Side-chain swaps in a minibinder against inorganic pyrophosphatase

The target is inorganic pyrophosphatase from Leifsonia xyli subsp. xyli: MTAYDVVIEIPKGSRNKYEVDHETGRVYLDRVLFTAFVYPADYGFFENTLGDDGDPLDVLVLLEYPVFPGVGIKVRPVGVLKMSDEAGGDAKIIAVQHKDPRWQHIQDVNDIPEYTRKEIEHFFARYKDLEPGKFVTIEGWGDAAEAEKIVQAGFANLEAQGH

The starting design is a 93-residue helical minibinder: SEEERRLKEMEQLLKEIRKLLKEIRELGRHLGEEARRQGRELREEYRRIKKMFERYEAPYEEIRRRFQKLIKKLRKLHKKFRKEYKEVLKAQQ

Folding the sequences together gives this model.
């Protein structure tokens, strides 16, 4: 199984939207969420990837205990939540720690507990509701194979852009 | 409503920008490092304007105007790359 390096920006339970500067590694506060919502899982990005929007691919890592901003984790993808927002299409890869035996029962999207999937959906569908001109439309879930293709495309996109 | 119209207009603009950026990247693959550099410059401009929009750093109309200027640059570069790619294909015959 392929392991991928991700960097966590926002711990589960945080109302603060942190961002990691991709060149320096410094953690900045982007903004506090306008809603009384918290991130439902540890949120970050895949290192060395390029999405269609020019940023690295986004990830949610299912952890029992949140980590602090800037922590690297080796993960494997298990699903993807597809959506669009006011800036266009987006995808959130769902992943677990690569070799933690407590997570080996999660291999594909339908292994993710139903209410975990519902909470993630609800968060992204609604968390921008109080921000003027912002919206999110949920487009559905993809399985682990689709998530893997998106991640691989992210590496390929960065390589194709040139350095 | 007016707000709904503005959101629909912005959505259409961003969809075209992302499509052009993708096509420019694909064409640039075949055209060498200078072409890839030109594509990267416009992608960086898109990223900057997008951040301004996400962070409320400018009025909506200014953001819309900046995206409109960017799309004109993208259309021009896209047309240039398509022409250059056709020349590459001719040279391979």
């Amino acid at each position: 199984m392929t392991a991928y390096d991700v960097v966590i920006e926002i711990p589960k339970g945080s109302r603060n939207k942190y961002e990691v500067d991709h060149e320096t590694g410094r953690v900045y506060l982007d903004r506090v969420l306008f809603t009384a919502f918290v991130y439902p899982a540890d949120y970050g990005f895949f290192e060395n990837t390029l999405g269609d929007d020019g940023d690295p691919l986004d990830v949610l890592v299912l952890l029992e205990y949140p980590v602090f901003p800037g922590v690297g984790i080796k993960v494997r993808p298990v699903g993807v939540l597809k959506m669009s927002d006011e800036a266009g299409g987006d995808a959130k890869i769902i992943a677990v720690q690569h070799k933690d035996p407590r997570w080996q029962h999660i291999q594909d999207v339908n292994d993710i507990p139903e209410y975990t999937r519902k909470e993630i959906e609800h968060f992204f569908a609604r968390y921008k509701d109080l921000e003027p001109g912002k919206f999110v439309t949920i487009e559905g879930w993809g399985d682990a194979a689709e998530a893997e293709k998106i991640v691989q495309a992210g590496f390929a996109n960065l390589e194709a852009q040139g350095h | 409503s007016e707000e709904e119209r503005r959101l629909k207009e912005m959505e259409q603009l961003l969809k075209e920008i992302r499509k052009l950026l993708k096509e420019i990247r694909e064409l640039g693959r075949h055209l060498g490092e200078e072409a890839r550099r030109q594509g990267r410059e416009l992608r960086e401009e898109y990223r900057r304007i997008k951040k301004m929009f996400e962070r409320y750093e400018a009025p909506y109309e200014e953001i819309r105007r900046r995206f409109q200027k960017l799309i004109k640059k993208l259309r021009k570069l896209h047309k240039k790359f398509r022409k250059e790619y056709k020349e590459v294909l001719k040279a391979q015959q």

The site consists mostly of target loops: an acidic stretch from L50 to P56, a turn around E86 and A87, and the segment from E131 to F135. It also takes in target E19, D30 and F34, and the helix end and tail from N157 to H163. All structures and binding outcomes here are computed, and none is measured. Each variant is compared with the reference, meaning the best design so far.

1. Should the binder carry R29P, its predicted affinity rises sharply. The starting design cannot be placed reliably on the target, whereas this variant docks with P29, in binder helix 1, against target A160. Proline restricts the backbone and often bends or ends a helix, so the gain may come from shape as much as from this small nonpolar contact. The variant becomes the reference.

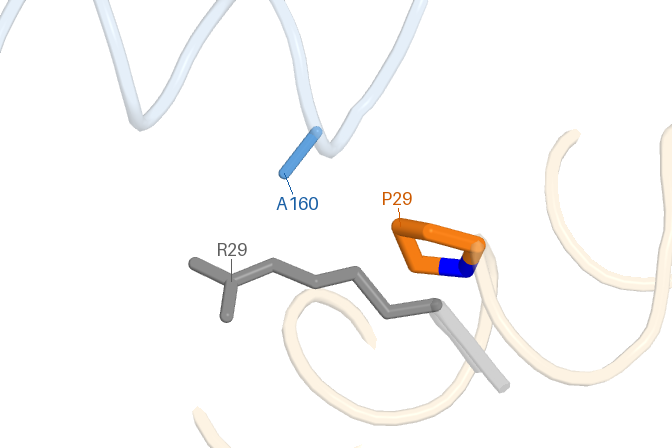
R29P beside target A160, with the old side chain gray, the new one orange and the target blue. In every panel, a dashed line is a polar contact in that particular model; the discussion ignores those that don't recur across predictions.

2. For the E11M/L14F variant, the modelled strength of binding grows greatly. In helix 1, binder E11 only grazes target E86 and F135, while M11 rests against both, replacing an acid near another acid with a flexible nonpolar chain. Binder F14 lies on target A87, as the leucine does. Packing is lost between binder L7, R18 and R43 and target G133, A87 and Q161, respectively. This comparison cannot divide the credit, and both swaps enter the reference.

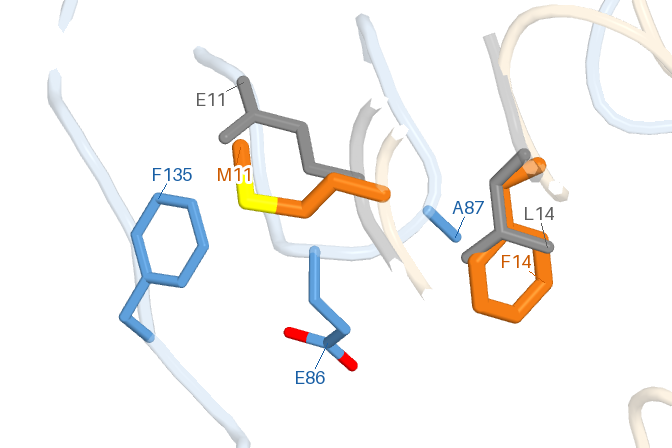
E11M/L14F with target E86, A87 and F135.

3. Predicted affinity after R18T is reduced. From helix 1, binder R18 hydrogen-bonds to the backbone of target D52, A87 and G89 and lies along D53 and G88. Threonine merely brushes D52 and A87, and is probably too short to span the two loops. Binder K50 also shifts its salt bridge from target D55 to D53. The reference keeps R18.

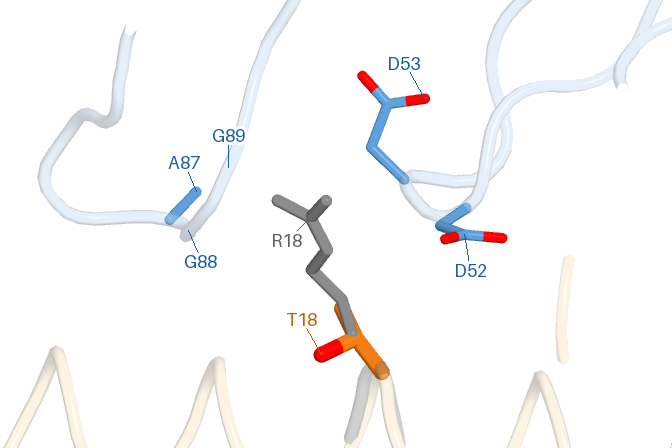
R18T with target D52, D53, A87, G88 and G89.

4. The prediction places Y56Q slightly below the reference. Binder Y56, in the loop after helix 2, nestles against target F34, P132 and K134 and hydrogen-bonds to E131 and K134. Glutamine retains only the F34 contact, and binder E44 and K51 come near like charges, target E23 and K17. The cost is small for so much lost contact, but Y56 stays.

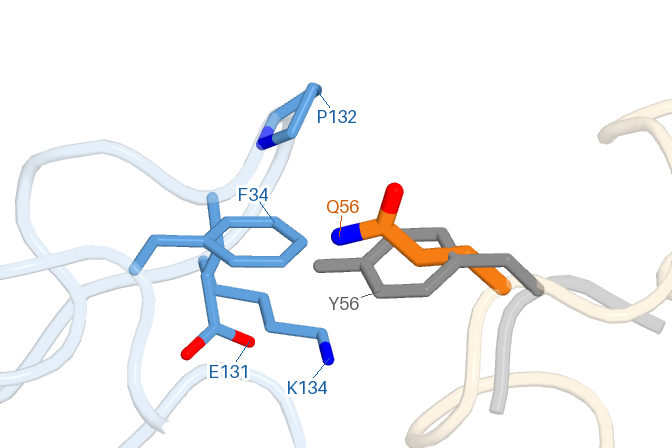
Y56Q with target F34, E131, P132 and K134.

5. Should the binder carry F14W/Y56R, its expected affinity falls steeply. The phenylalanine on target A87 and the tyrosine on target F34 are both replaced, and no reliable docking remains from which to read new contacts. Tryptophan may be too bulky, or arginine unwelcome near target K134, but neither effect is isolated. Both swaps are dropped.

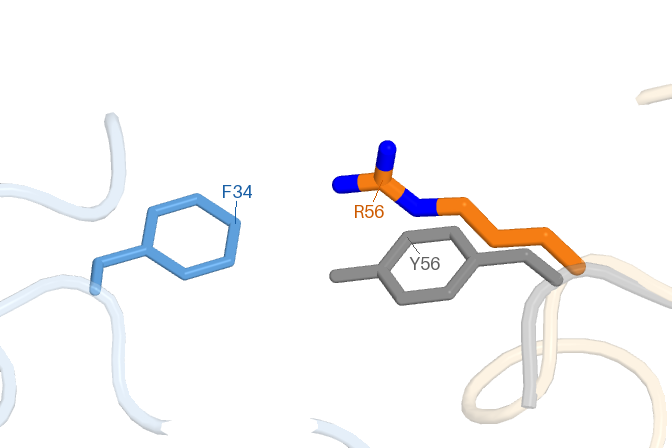
Y56R near target F34, with the old binder laid onto the new pose.

6. For the P29K variant, the computed strength of binding shrinks. Lysine still touches target A160, but in helix 2 binder R43 lets go of target G54, and binder F53 comes off target K134. These distant losses suggest that proline helps set how the helices meet the target. P29 is retained.

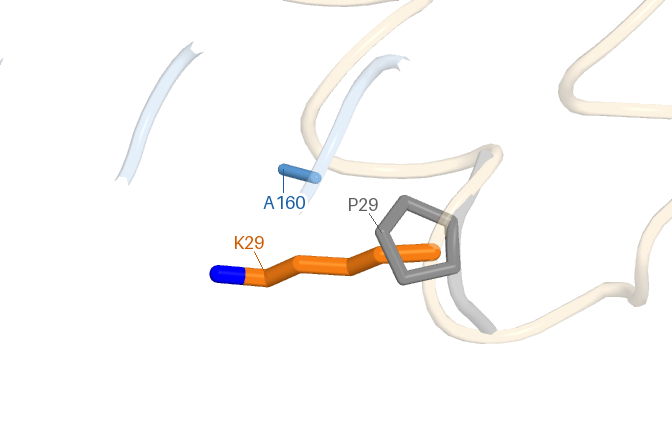
P29K beside target A160.

7. Predicted affinity after M11W/G39N is greatly reduced. Binder W11 keeps methionine's contacts with target E86 and F135 and spreads onto D85 and G88. In helix 2, N39 hydrogen-bonds to target Q161, which the glycine hardly reaches. However, binder R36 and R40 lose their hydrogen bonds to the target backbone from E159 to Q161. Added bulk at either position may displace these arginines, and neither swap is kept.

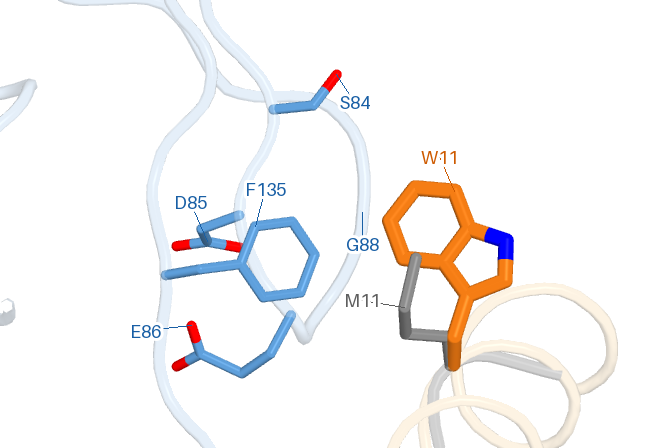
M11W with target S84, D85, E86, G88 and F135.

8. Modelling puts P29M below the reference. Methionine also sits on target A160, but binder R25 gives up its salt bridge to target D52 and settles against L50. Binder R36 loses its hydrogen bond to target E159, and binder R40 leaves target G162. Since a neutral chain falls short as lysine does, proline's advantage probably lies in its compact, rigid form. It stays in place.

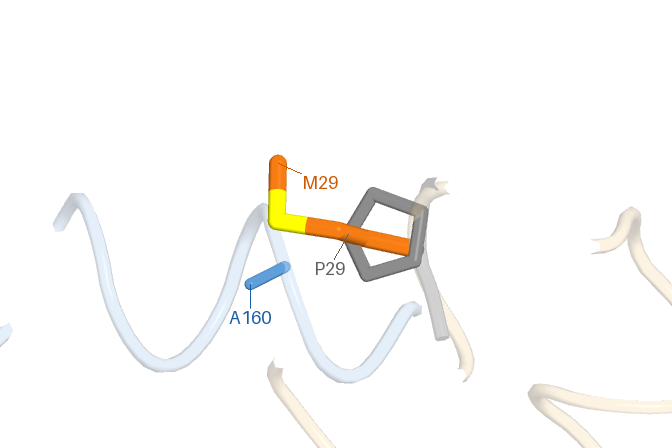
P29M beside target A160.

9. Should the binder carry F53Y, its predicted affinity holds roughly steady. Either ring, projecting from helix 2, lies against target E86 and K134, and the tyrosine adds a hydrogen bond to E86. That bond may do little more than replace one to water. It may also be offset as binder R47 loses packing with target G54 and binder K51 nears target K17. The reference keeps F53.

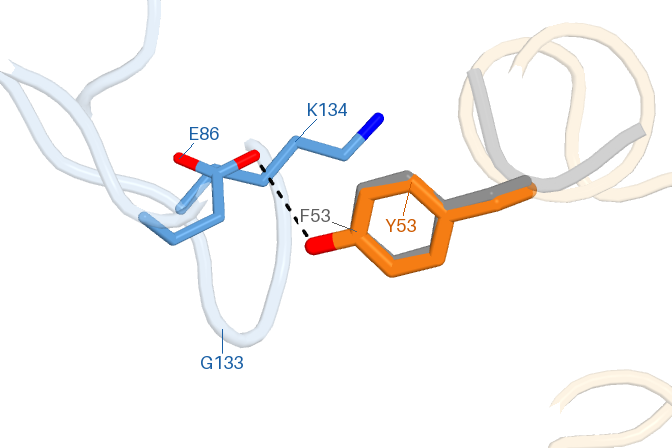
F53Y with target E86, G133 and K134.

10. For the L7R variant, the modelled strength of binding shrinks slightly. Both side chains reach target F135 from early in helix 1, and leucine is plausibly the better match for that nonpolar ring. Binder K51 again approaches the like-charged target K17, so the small loss has no single clear cause. L7 remains.

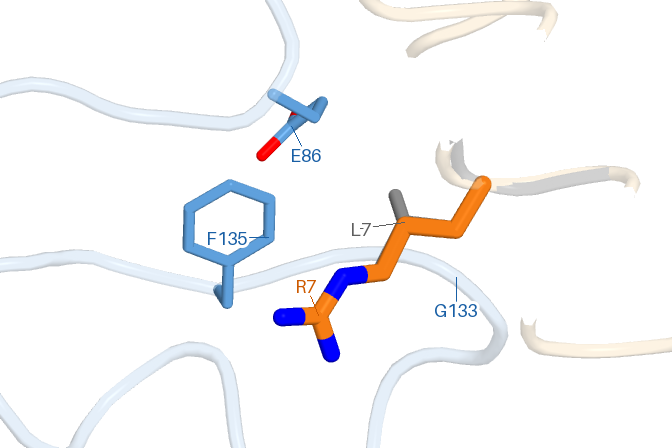
L7R with target E86, G133 and F135.

11. Expected affinity after F14L/F53Y is reduced. Binder L14 still meets target A87, while Y53 stays on target K134 but loses E86. Binder E54 also loses its backbone hydrogen bond with target K134. Because F53Y alone is about neutral, the smaller residue at position 14 is the likelier cause. Neither swap is carried forward.

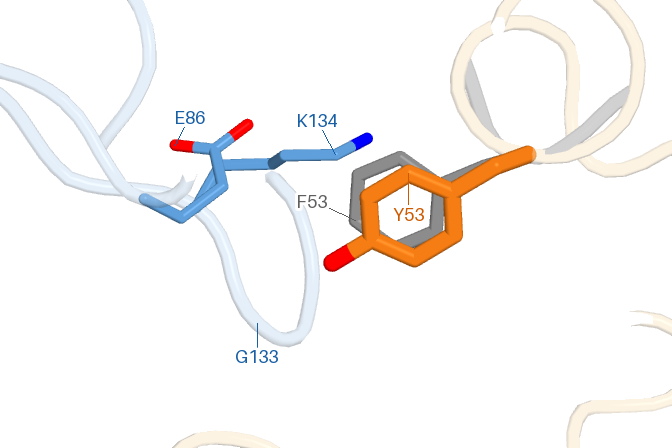
F53Y with target E86, G133 and K134.

12. The prediction places F14L alone far below the reference. The contact with target A87 persists, but binder R18 loses its hydrogen bond to target D52, and binder F53 exchanges packing on target K134 for a backbone hydrogen bond. The phenyl ring may seat helix 1 so that other residues engage well, and it likely supplies much of the gain in variant 2. The contacts do not explain why the loss is milder alongside F53Y. F14 stays.

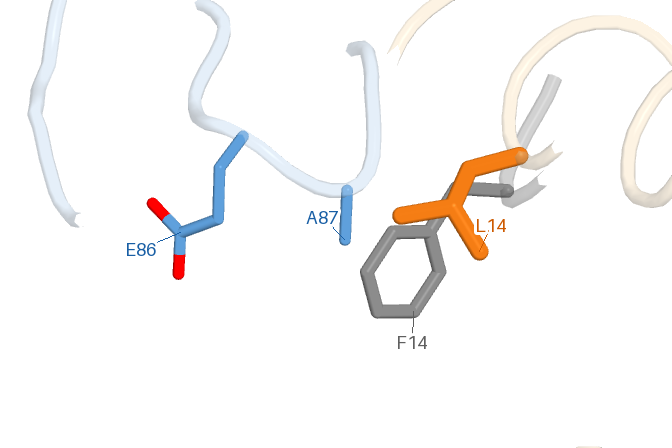
F14L with target E86 and A87.

13. Should the binder carry R40T/F53T, its computed affinity falls. From helix 2, binder R40 hydrogen-bonds to the backbone of target Q161 and lies along Q161, G162 and H163, whereas T40 offers only a hydrogen bond to Q161. Binder T53 makes a backbone hydrogen bond with target K134 but lacks the ring's packing there and on E86. Binder R18 and R36 also lose bonds to target D52 and E159, respectively. Either shortened side chain could be responsible, and the reference is unchanged.

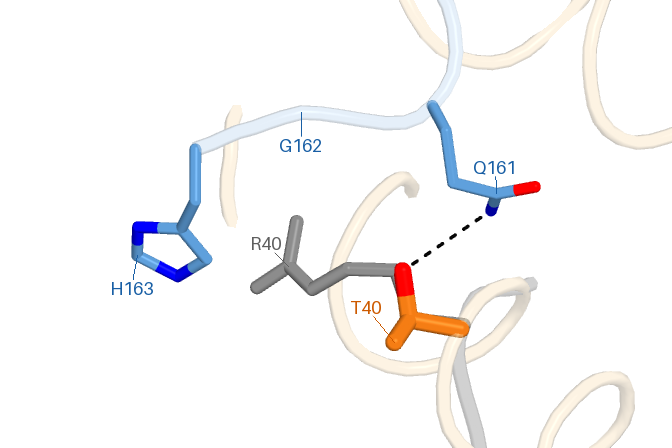
R40T with target Q161, G162 and H163.

14. For the R43L variant, the predicted strength of binding grows slightly. Binder R43, in helix 2, touches target L50 and G54 and hydrogen-bonds to the G54 backbone. Leucine leaves G54 and fits against target L50 and Q161. A nonpolar partner for L50, with no charge to bury, may just outweigh the lost bond. This variant becomes the reference.

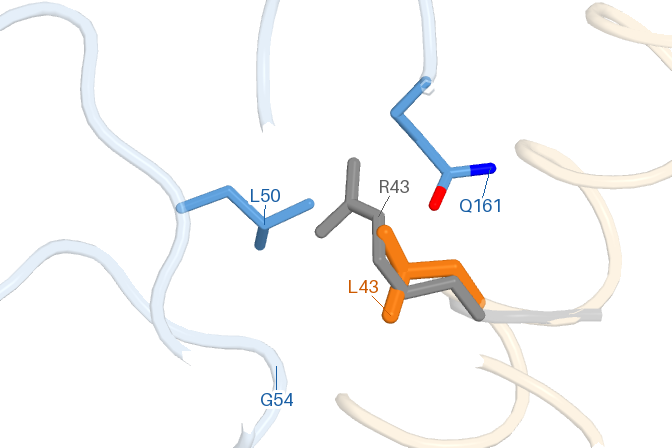
R43L with target L50, G54 and Q161.

15. Modelled affinity after E54R/Y56S is essentially unchanged. Near the end of helix 2, binder E54 sits by target D55 and R54 by target K17, so one like-charge pairing replaces another while the backbone hydrogen bond with target K134 survives. Binder S56 sheds the tyrosine's contacts and only skims K134. Binder K51 loses its salt bridge to target E19, and binder R47 and F53 lose some packing. The contacts do not show why all this is tolerated. Neither swap is adopted.

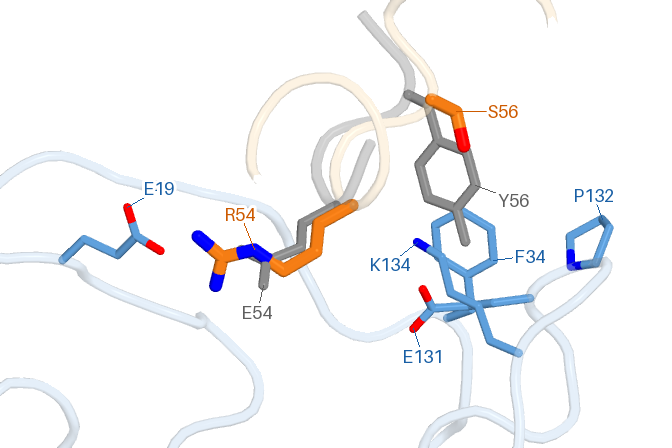
E54R/Y56S with target E19, F34, E131, P132 and K134.

The best design overall is variant 14, which carries E11M/L14F/R29P/R43L. It has a confidently modelled interface and is predicted to bind far better than the start.

Its sequence is: SEEERRLKEMMQLFKEIRKLLKEIRELGPHLGEEARRQGRELLEEYRRIKKMFERYEAPYEEIRRRFQKLIKKLRKLHKKFRKEYKEVLKAQQ

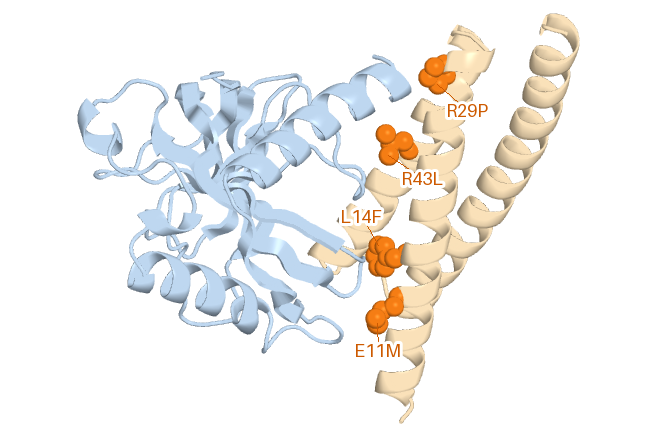
The whole final complex, with the target pale blue, the binder pale orange and side chains that differ from the start as orange spheres.

The predictions favor, above all, proline at binder position 29 against target A160 and phenylalanine at position 14 against target A87. Around these they favor nonpolar side chains: methionine at 11 on target E86 and F135, although its share is never isolated, and, by slight margins, leucine at 7 on target F135 and at 43 on target L50. Binder position 53 accepts phenylalanine or tyrosine. Tyrosine at 56 is only mildly preferred to glutamine, and serine is tolerated there alongside E54R.

For the target's exposed backbone and acidic side chains, the predictions favor long, basic binder residues. The clearest case is R18, which links the target segments around D52 and A87. Binder R36 and R40 hold the target's tail, binder R25, R47 and K50 pair with target D52 or D55, and binder K51 and R55 reach target E19, though none of these is varied alone.

The swaps predicted to be worth avoiding are long, flexible chains at binder position 29, leucine at 14 and threonine at 18, along with the pairs F14W/Y56R, M11W/G39N and R40T/F53T. A swap can keep or add local contacts and still lower predicted affinity, so each is best judged by its effect across the whole interface.